Interviewer: What is the target, and where does the binder sit?

Designer: It is a YopX domain-containing protein from Segatella copri. A 91-residue minibinder is modelled pairing with its C-terminal strand and covering the neighbouring strands and loops. All structures and outcomes here are computed, not measured.

Interviewer: The target sequence is: MKIKIQEIKDRGNDEERIVLKVLEDCNLCRYLVLDTTFDKDGNLSNKNRHVYAFGDVPVRKGDYVVLYTKVGNDVRQTNANGTTSYFFYWNMLNHIWNNERDIAFLVHYDEWDRLESKD

The starting binder is: MTEKERVREVARALARKIMEGKNLKVDLLSITLEGRPFVVLYVRDKEVNRPNDFLYAILARLKSPDTLIAEVEGGPVFEFDAKTKELKRIQ

Modelled complex:
């Protein structure tokens, strides 16, 4: 993992967002954010799971990646120390992390494939 | 064959079952959660290319070498049997 969850801010408010910290130079394209709950045995217990997949975005060590749940347009800003903050928007109509049981996973995927009808 | 490879193989069979008689595409993402292999299936209309513009997502894990537990995002939980190609609602 070259990116970590730093915090979830403003749970249940318009500015609700997850803040990620870039630990090493990488690309966001292999990372997902999941909103889900697992019980102690690893069984799925939350029916309101949401998944966000990042696009092809090269990032540098020390950058911030911010994912808002609300509607918006992706943007980046240069921080005072020369790093970059990247802002993404899930475009949800409702908040995701307004309950204590709602947790986030930052997940790296190694492999992906696509199947289409009429193969 | 590893468990990771196996869950991906059975998830491909599930994707083919989902697409039968429909104009769909399915992305299959191999992930690991707390040391366990899962596959995320993103189900989209065939014309849609945006990564987060999907009809629904499924989180799948092995129950046994030929069966998955498949949870539809915001929806039911199924057991899928790759031998019989049957989906059975379990929640």
């Amino acid at each position: 993992m070259k990116i970590k969850i730093q915090e979830i801010k403003d749970r249940g408010n318009d500015e609700e967002r997850i803040v990620l910290k870039v630990l090493e130079d990488c690309n966001l394209c292999r990372y997902l954010v999941l909103d889900t709950t697992f019980d102690k045995d690893g069984n799925l217990s939350n029916k309101n799971r949401h998944v966000y997949a990042f696009g092809d975005v090269p990032v540098r060590k020390g950058d911030y990646v911010v994912l808002y749940t609300k509607v918006g347009n992706d943007v980046r800003q240069t921080n005072a120390n020369g790093t970059t903050s990247y802002f993404f928007y899930w475009n949800m109509l409702n908040h995701i992390w307004n309950n204590e049981r709602d947790i986030a996973f930052l997940v790296h995927y190694d492999e992906w494939d696509r199947l289409e009808s009429k193969d | 064959m590893t468990e990771k490879e196996r869950v991906r193989e059975v998830a491909r069979a599930l994707a083919r079952k989902i697409m039968e008689g429909k104009n769909l595409k399915v992305d299959l993402l191999s992930i690991t959660l707390e040391g366990r292999p899962f596959v995320v299936l993103y189900v989209r209309d065939k014309e849609v290319n945006r990564p987060n513009d999907f009809l629904y997502a499924i989180l799948a894990r092995l129950k046994s070498p030929d069966t998955l537990i498949a949870e539809v995002e915001g929806g039911p939980v199924f057991e899928f049997d790759a031998k019989t190609k049957e989906l059975k609602r379990i929640q």

Each variant edits the parent, the best binder so far. Suppose N52->L and E73->K are introduced. What happens to binding?

Designer: It probably weakens greatly. In the parent, loop residue N52 touches target Y52 and hydrogen-bonds to the target's A53 backbone, which leucine's side chain cannot do. Binder E73 lies against target H50. The variant cannot be placed reliably, so the cause is uncertain.

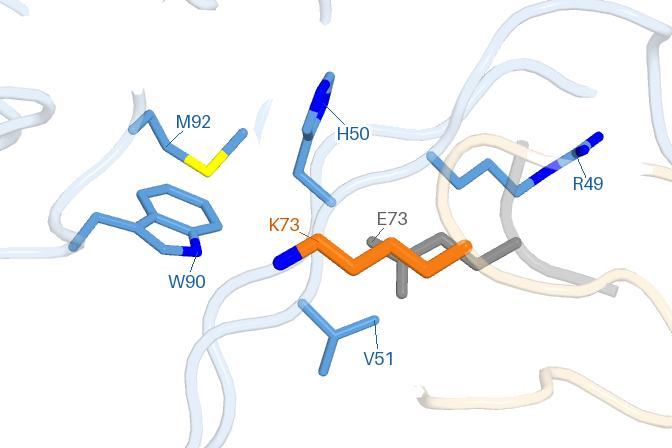
E73->K near target R49, H50 and V51, with the old side chain gray, the new orange and target residues blue. The close-ups each come from a single predicted structure, whose polar contacts are dashed; some don't hold up in repeat predictions, and the text doesn't count them.

Interviewer: Would F38->L with V40->R be a gain or a loss?

Designer: A predicted loss, with no trustworthy pose. On the parent's second strand, F38 meets the target's own F38, and V40 grazes target L32. A smaller side chain and a new charge may both suit this nonpolar patch poorly.

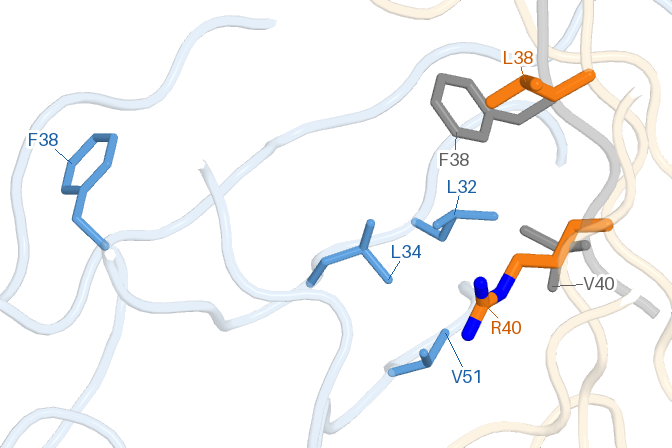
F38->L and V40->R near target L32, L34 and F38.

Interviewer: Do L33->G and F38->H weaken or strengthen binding?

Designer: They likely weaken it, and the pose is uncertain. Glycine removes the first-strand side chain covering target F105 and V107, while histidine offers target F38 a more polar ring. Either could cost hydrophobic contact.

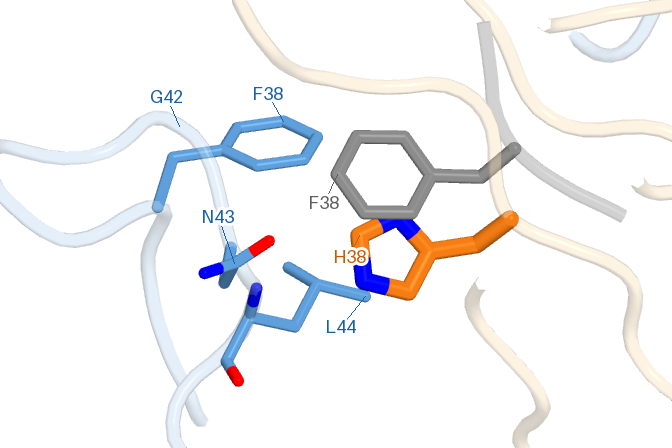
F38->H near target F38, G42 and L44.

Interviewer: Were the binder to carry M19->I and E71->Y, how would it fare?

Designer: Likely better, and both edits carry forward. On the first helix, I19 still meets target L115 and E116. On the fourth strand, Y71 gives up a salt bridge to target R49 but lies against both it and target L44, hydrogen-bonding to the latter's backbone. The backbones of binder V72 and G75 now bond to target R49. Neither edit can claim the gain alone.

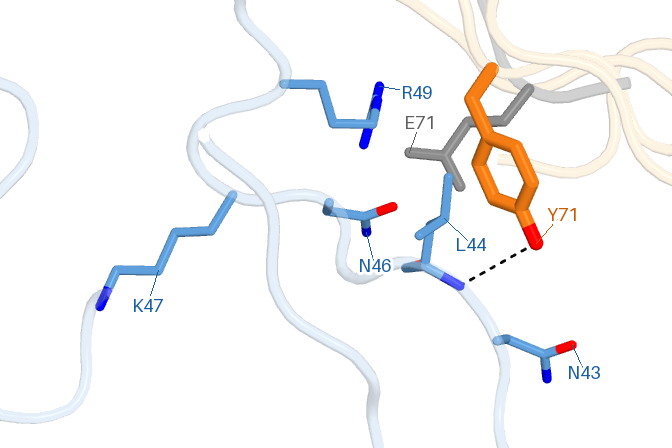
E71->Y near target L44 and R49.

Interviewer: Suppose K25->I and Y71->A go in. What happens?

Designer: Probably little change, so the parent stays. First-strand I25 keeps contact with target R114 and E116 while removing a like charge beside that arginine. Binder A71 no longer reaches target L44 or R49. The effects may cancel, or both may be small.

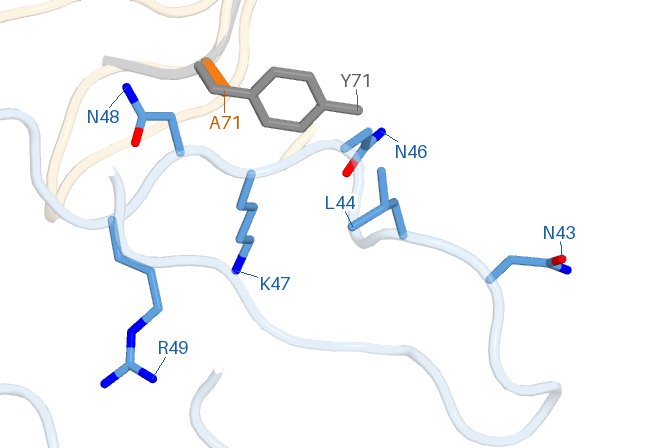
Y71->A near target L44 and R49.

Interviewer: Is R12->K with L33->Y a gain or a loss?

Designer: A computed loss. Helix residue K12 keeps the salt bridge to target D113 but leaves target L115. Binder Y33 still meets target F38 and F105, though its hydroxyl may suit them poorly. Binder E34 and L59 also lose contacts.

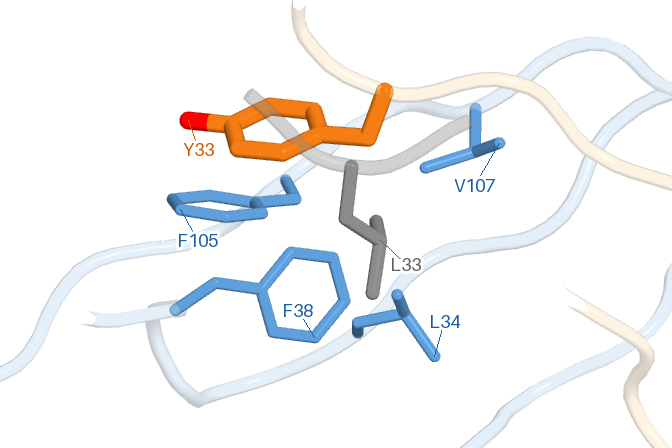
L33->Y near target F38 and F105.

Interviewer: Do E9->A and V39->I weaken or strengthen binding?

Designer: They are predicted to strengthen it, and both are kept. Neither position touches the target steadily, before or after. Alanine suits helices and isoleucine suits strands, so the effect may be indirect. Elsewhere, binder K4 gains a salt bridge to target E111, and binder L59 reaches target V51.

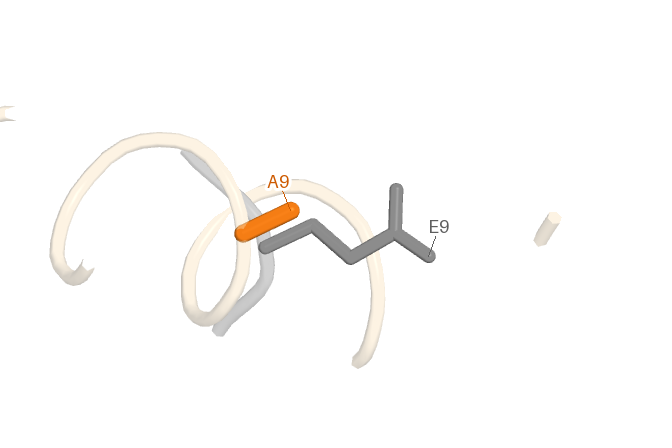
E9->A, with no target residue close enough to draw.

Interviewer: How would a binder carrying N23->D and L29->F fare?

Designer: Likely worse than the parent. Loop position 23 only brushes target S117 either way. First-strand F29 retains target Y109 and W112 but loses target L32, suggesting the ring fits less well than leucine.

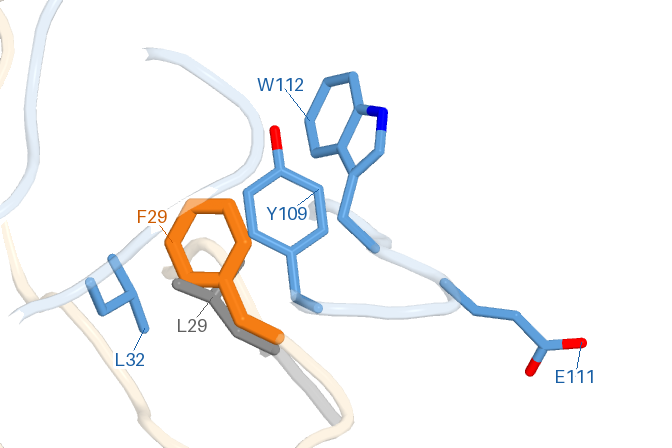
L29->F near target L32, Y109 and W112.

Interviewer: Suppose E34->K and N52->S are introduced. What follows?

Designer: Binding probably weakens sharply. Loop residue K34 still lies on target F38 and F105. The shorter S52 loses the packing against target Y52 and the hydrogen bond to target A53, making it the likelier cause. The binder's backbone bonds to target R49 disappear too.

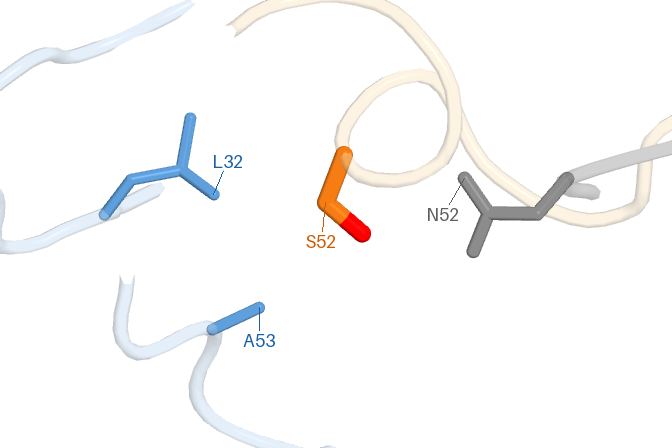
N52->S near target L32 and A53, with the old binder laid onto the new pose.

Interviewer: Would N23->F with L59->E be a gain or a loss?

Designer: An expected loss. Binder F23 merely skims the target's tail. On the third strand, E59 trades packing against target L34, L44 and V51 for a salt bridge to target R49, perhaps too little reward for putting charge in an oily patch.

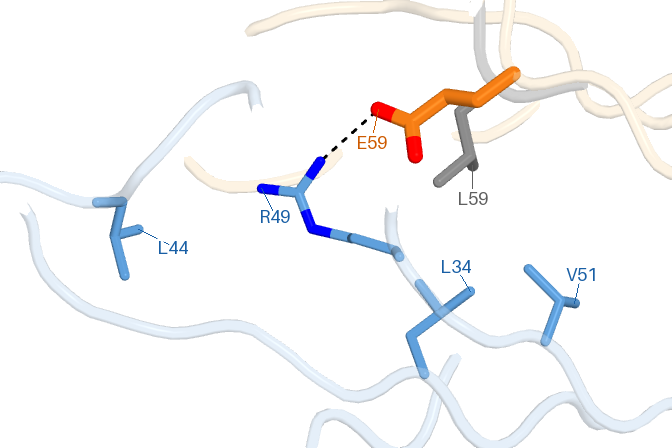
L59->E near target L34, L44, R49 and V51.

Interviewer: Do L29->I and Y71->L weaken or strengthen binding?

Designer: They weaken it greatly in the prediction. Binder I29, branching nearer the backbone, loses target W112. Binder L71 loses target R49 and only grazes target L44. Since alanine at 71 is tolerated in another variant, position 29 is suspect, though not isolated.

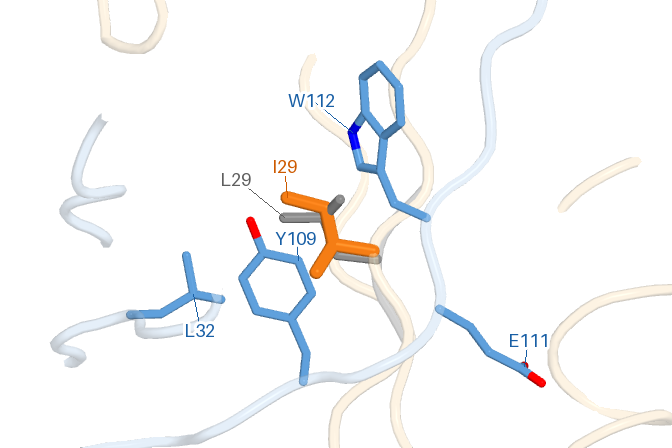
L29->I near target L32, Y109 and W112.

Interviewer: Were the binder to carry R44->M and G75->Y, how would it compare?

Designer: Likely worse. Second-strand M44 removes a like charge near target R114, and fifth-strand Y75 keeps the backbone bond to target R49. However, binder N52 loses target A53 and binder L29 loses target L32, so the interface may shift unfavorably.

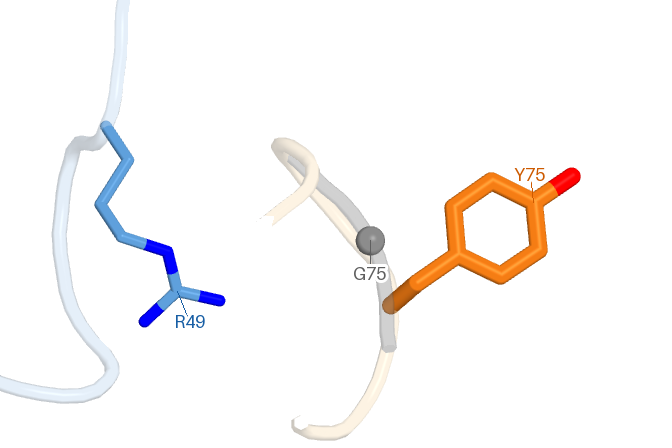
G75->Y near target R49.

Interviewer: Suppose Y42->L and D66->N go in. What happens to binding?

Designer: It likely improves, and this becomes the parent. Second-strand L42 only brushes target V51 and A53, where tyrosine packs against them, and loop position 66 has no steady contact either way. Binder L33, V40 and F54 gain target L34, L32 and V51 respectively, though binder L59 loses some packing. The smaller leucine may let its neighbours settle closer.

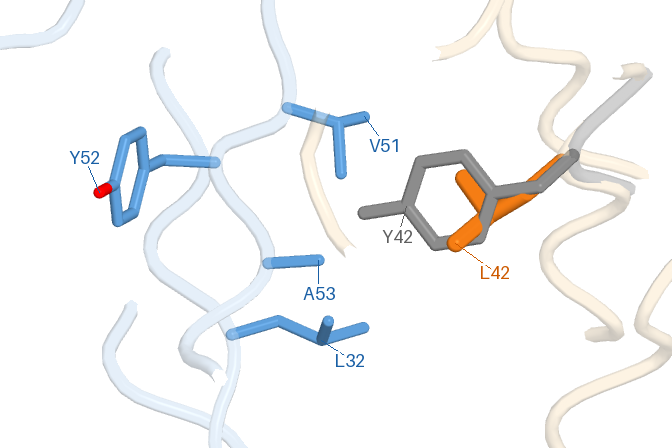
Y42->L near target L32, V51 and A53.

Interviewer: Is A57->L with P76->Q a gain or a loss?

Designer: A modelled loss. Third-strand L57 still meets target V51, but binder V40, P51 and F54 lose contacts, as if the extra bulk props the surfaces apart. Binder Q76 also gives up proline's rigidity and a faint touch on target R49.

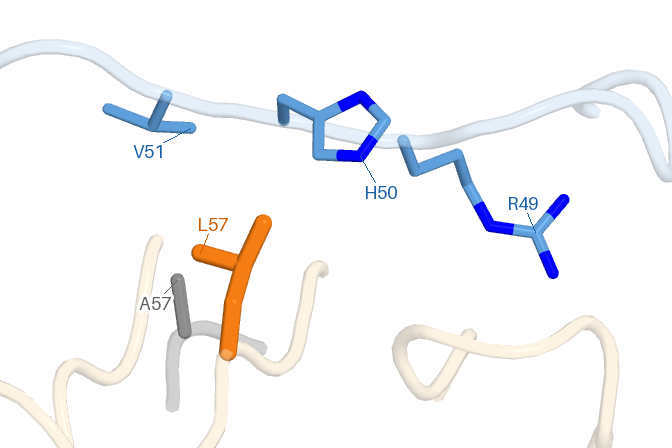
A57->L near target R49, H50 and V51.

Interviewer: Do K22->R and R36->K weaken or strengthen binding?

Designer: Neither; predicted binding is steady, and the parent stays. Loop position 22 bonds to target S117 through its backbone, which arginine preserves. Second-strand K36 loses the hydrogen bond to target G42, apparently at little cost.

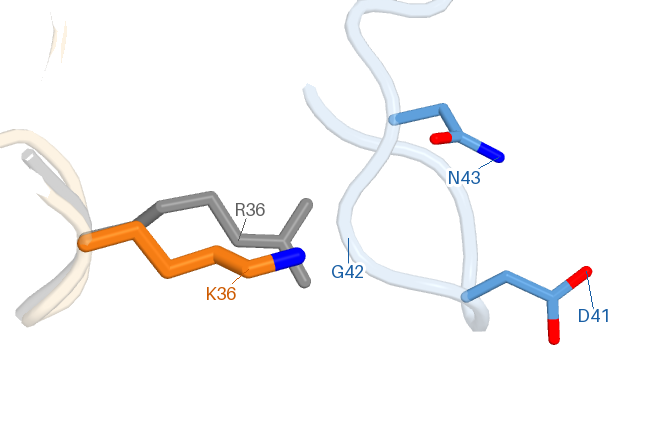
R36->K near target D41, G42 and N43.

Interviewer: How would the binder fare with K22->R and E34->K?

Designer: Likely on par with the parent, which is retained. Binder R22 keeps target S117, and binder K34 keeps target F38 and F105. This points to N52->S as the trouble in the earlier pairing with E34->K, although the parents differ.

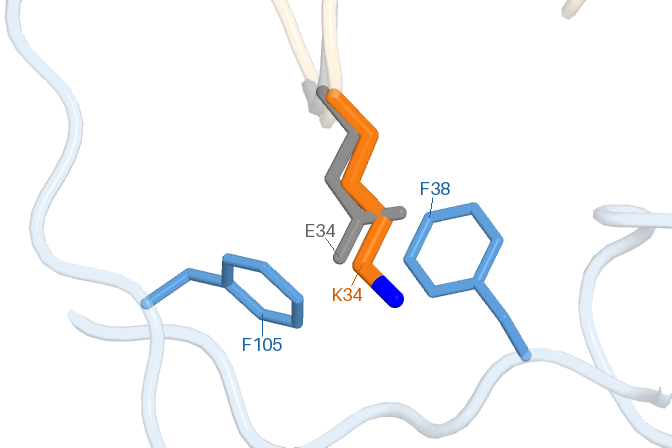
E34->K near target F38 and F105.

Interviewer: Which design comes out best?

Designer: The one carrying E9->A, M19->I, V39->I, Y42->L, D66->N and E71->Y, predicted to bind far better than the start. Its sequence is: MTEKERVRAVARALARKIIEGKNLKVDLLSITLEGRPFIVLLVRDKEVNRPNDFLYAILARLKSPNTLIAYVEGGPVFEFDAKTKELKRIQ

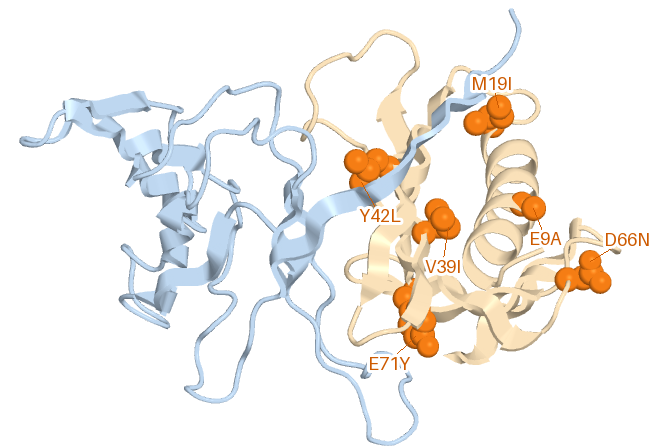
The final complex, with the target pale blue, the binder pale orange and side chains that differ from the start as orange spheres.

Interviewer: What does this target want from a binder?

Designer: The predictions favor backbone pairing of binder L24, V26, L28 and S30 with target S117, L115, D113 and E111. Alongside, binder R8, R12 and D27 form salt bridges to target E111, D113 and R114, and nonpolar I19 covers target L115.

They also favor hydrophobic side chains at binder positions 29, 33, 38, 40 and 59, particularly leucine at 29, and asparagine at 52 to bond with the target's A53 backbone. Binder Y71 and the nearby backbone engage target L44 and R49, though that tyrosine may be dispensable. The best design has leucine at 42 and a small alanine at 57, while positions 22, 34 and 36 tolerate the charged swaps tried.

Because the edits come in pairs, the cautions are inferences: avoid charge at binder positions 40 and 59, extra bulk at 57, glycine or polar rings in the patch formed by 33 and 38, and reshaping L29 or N52.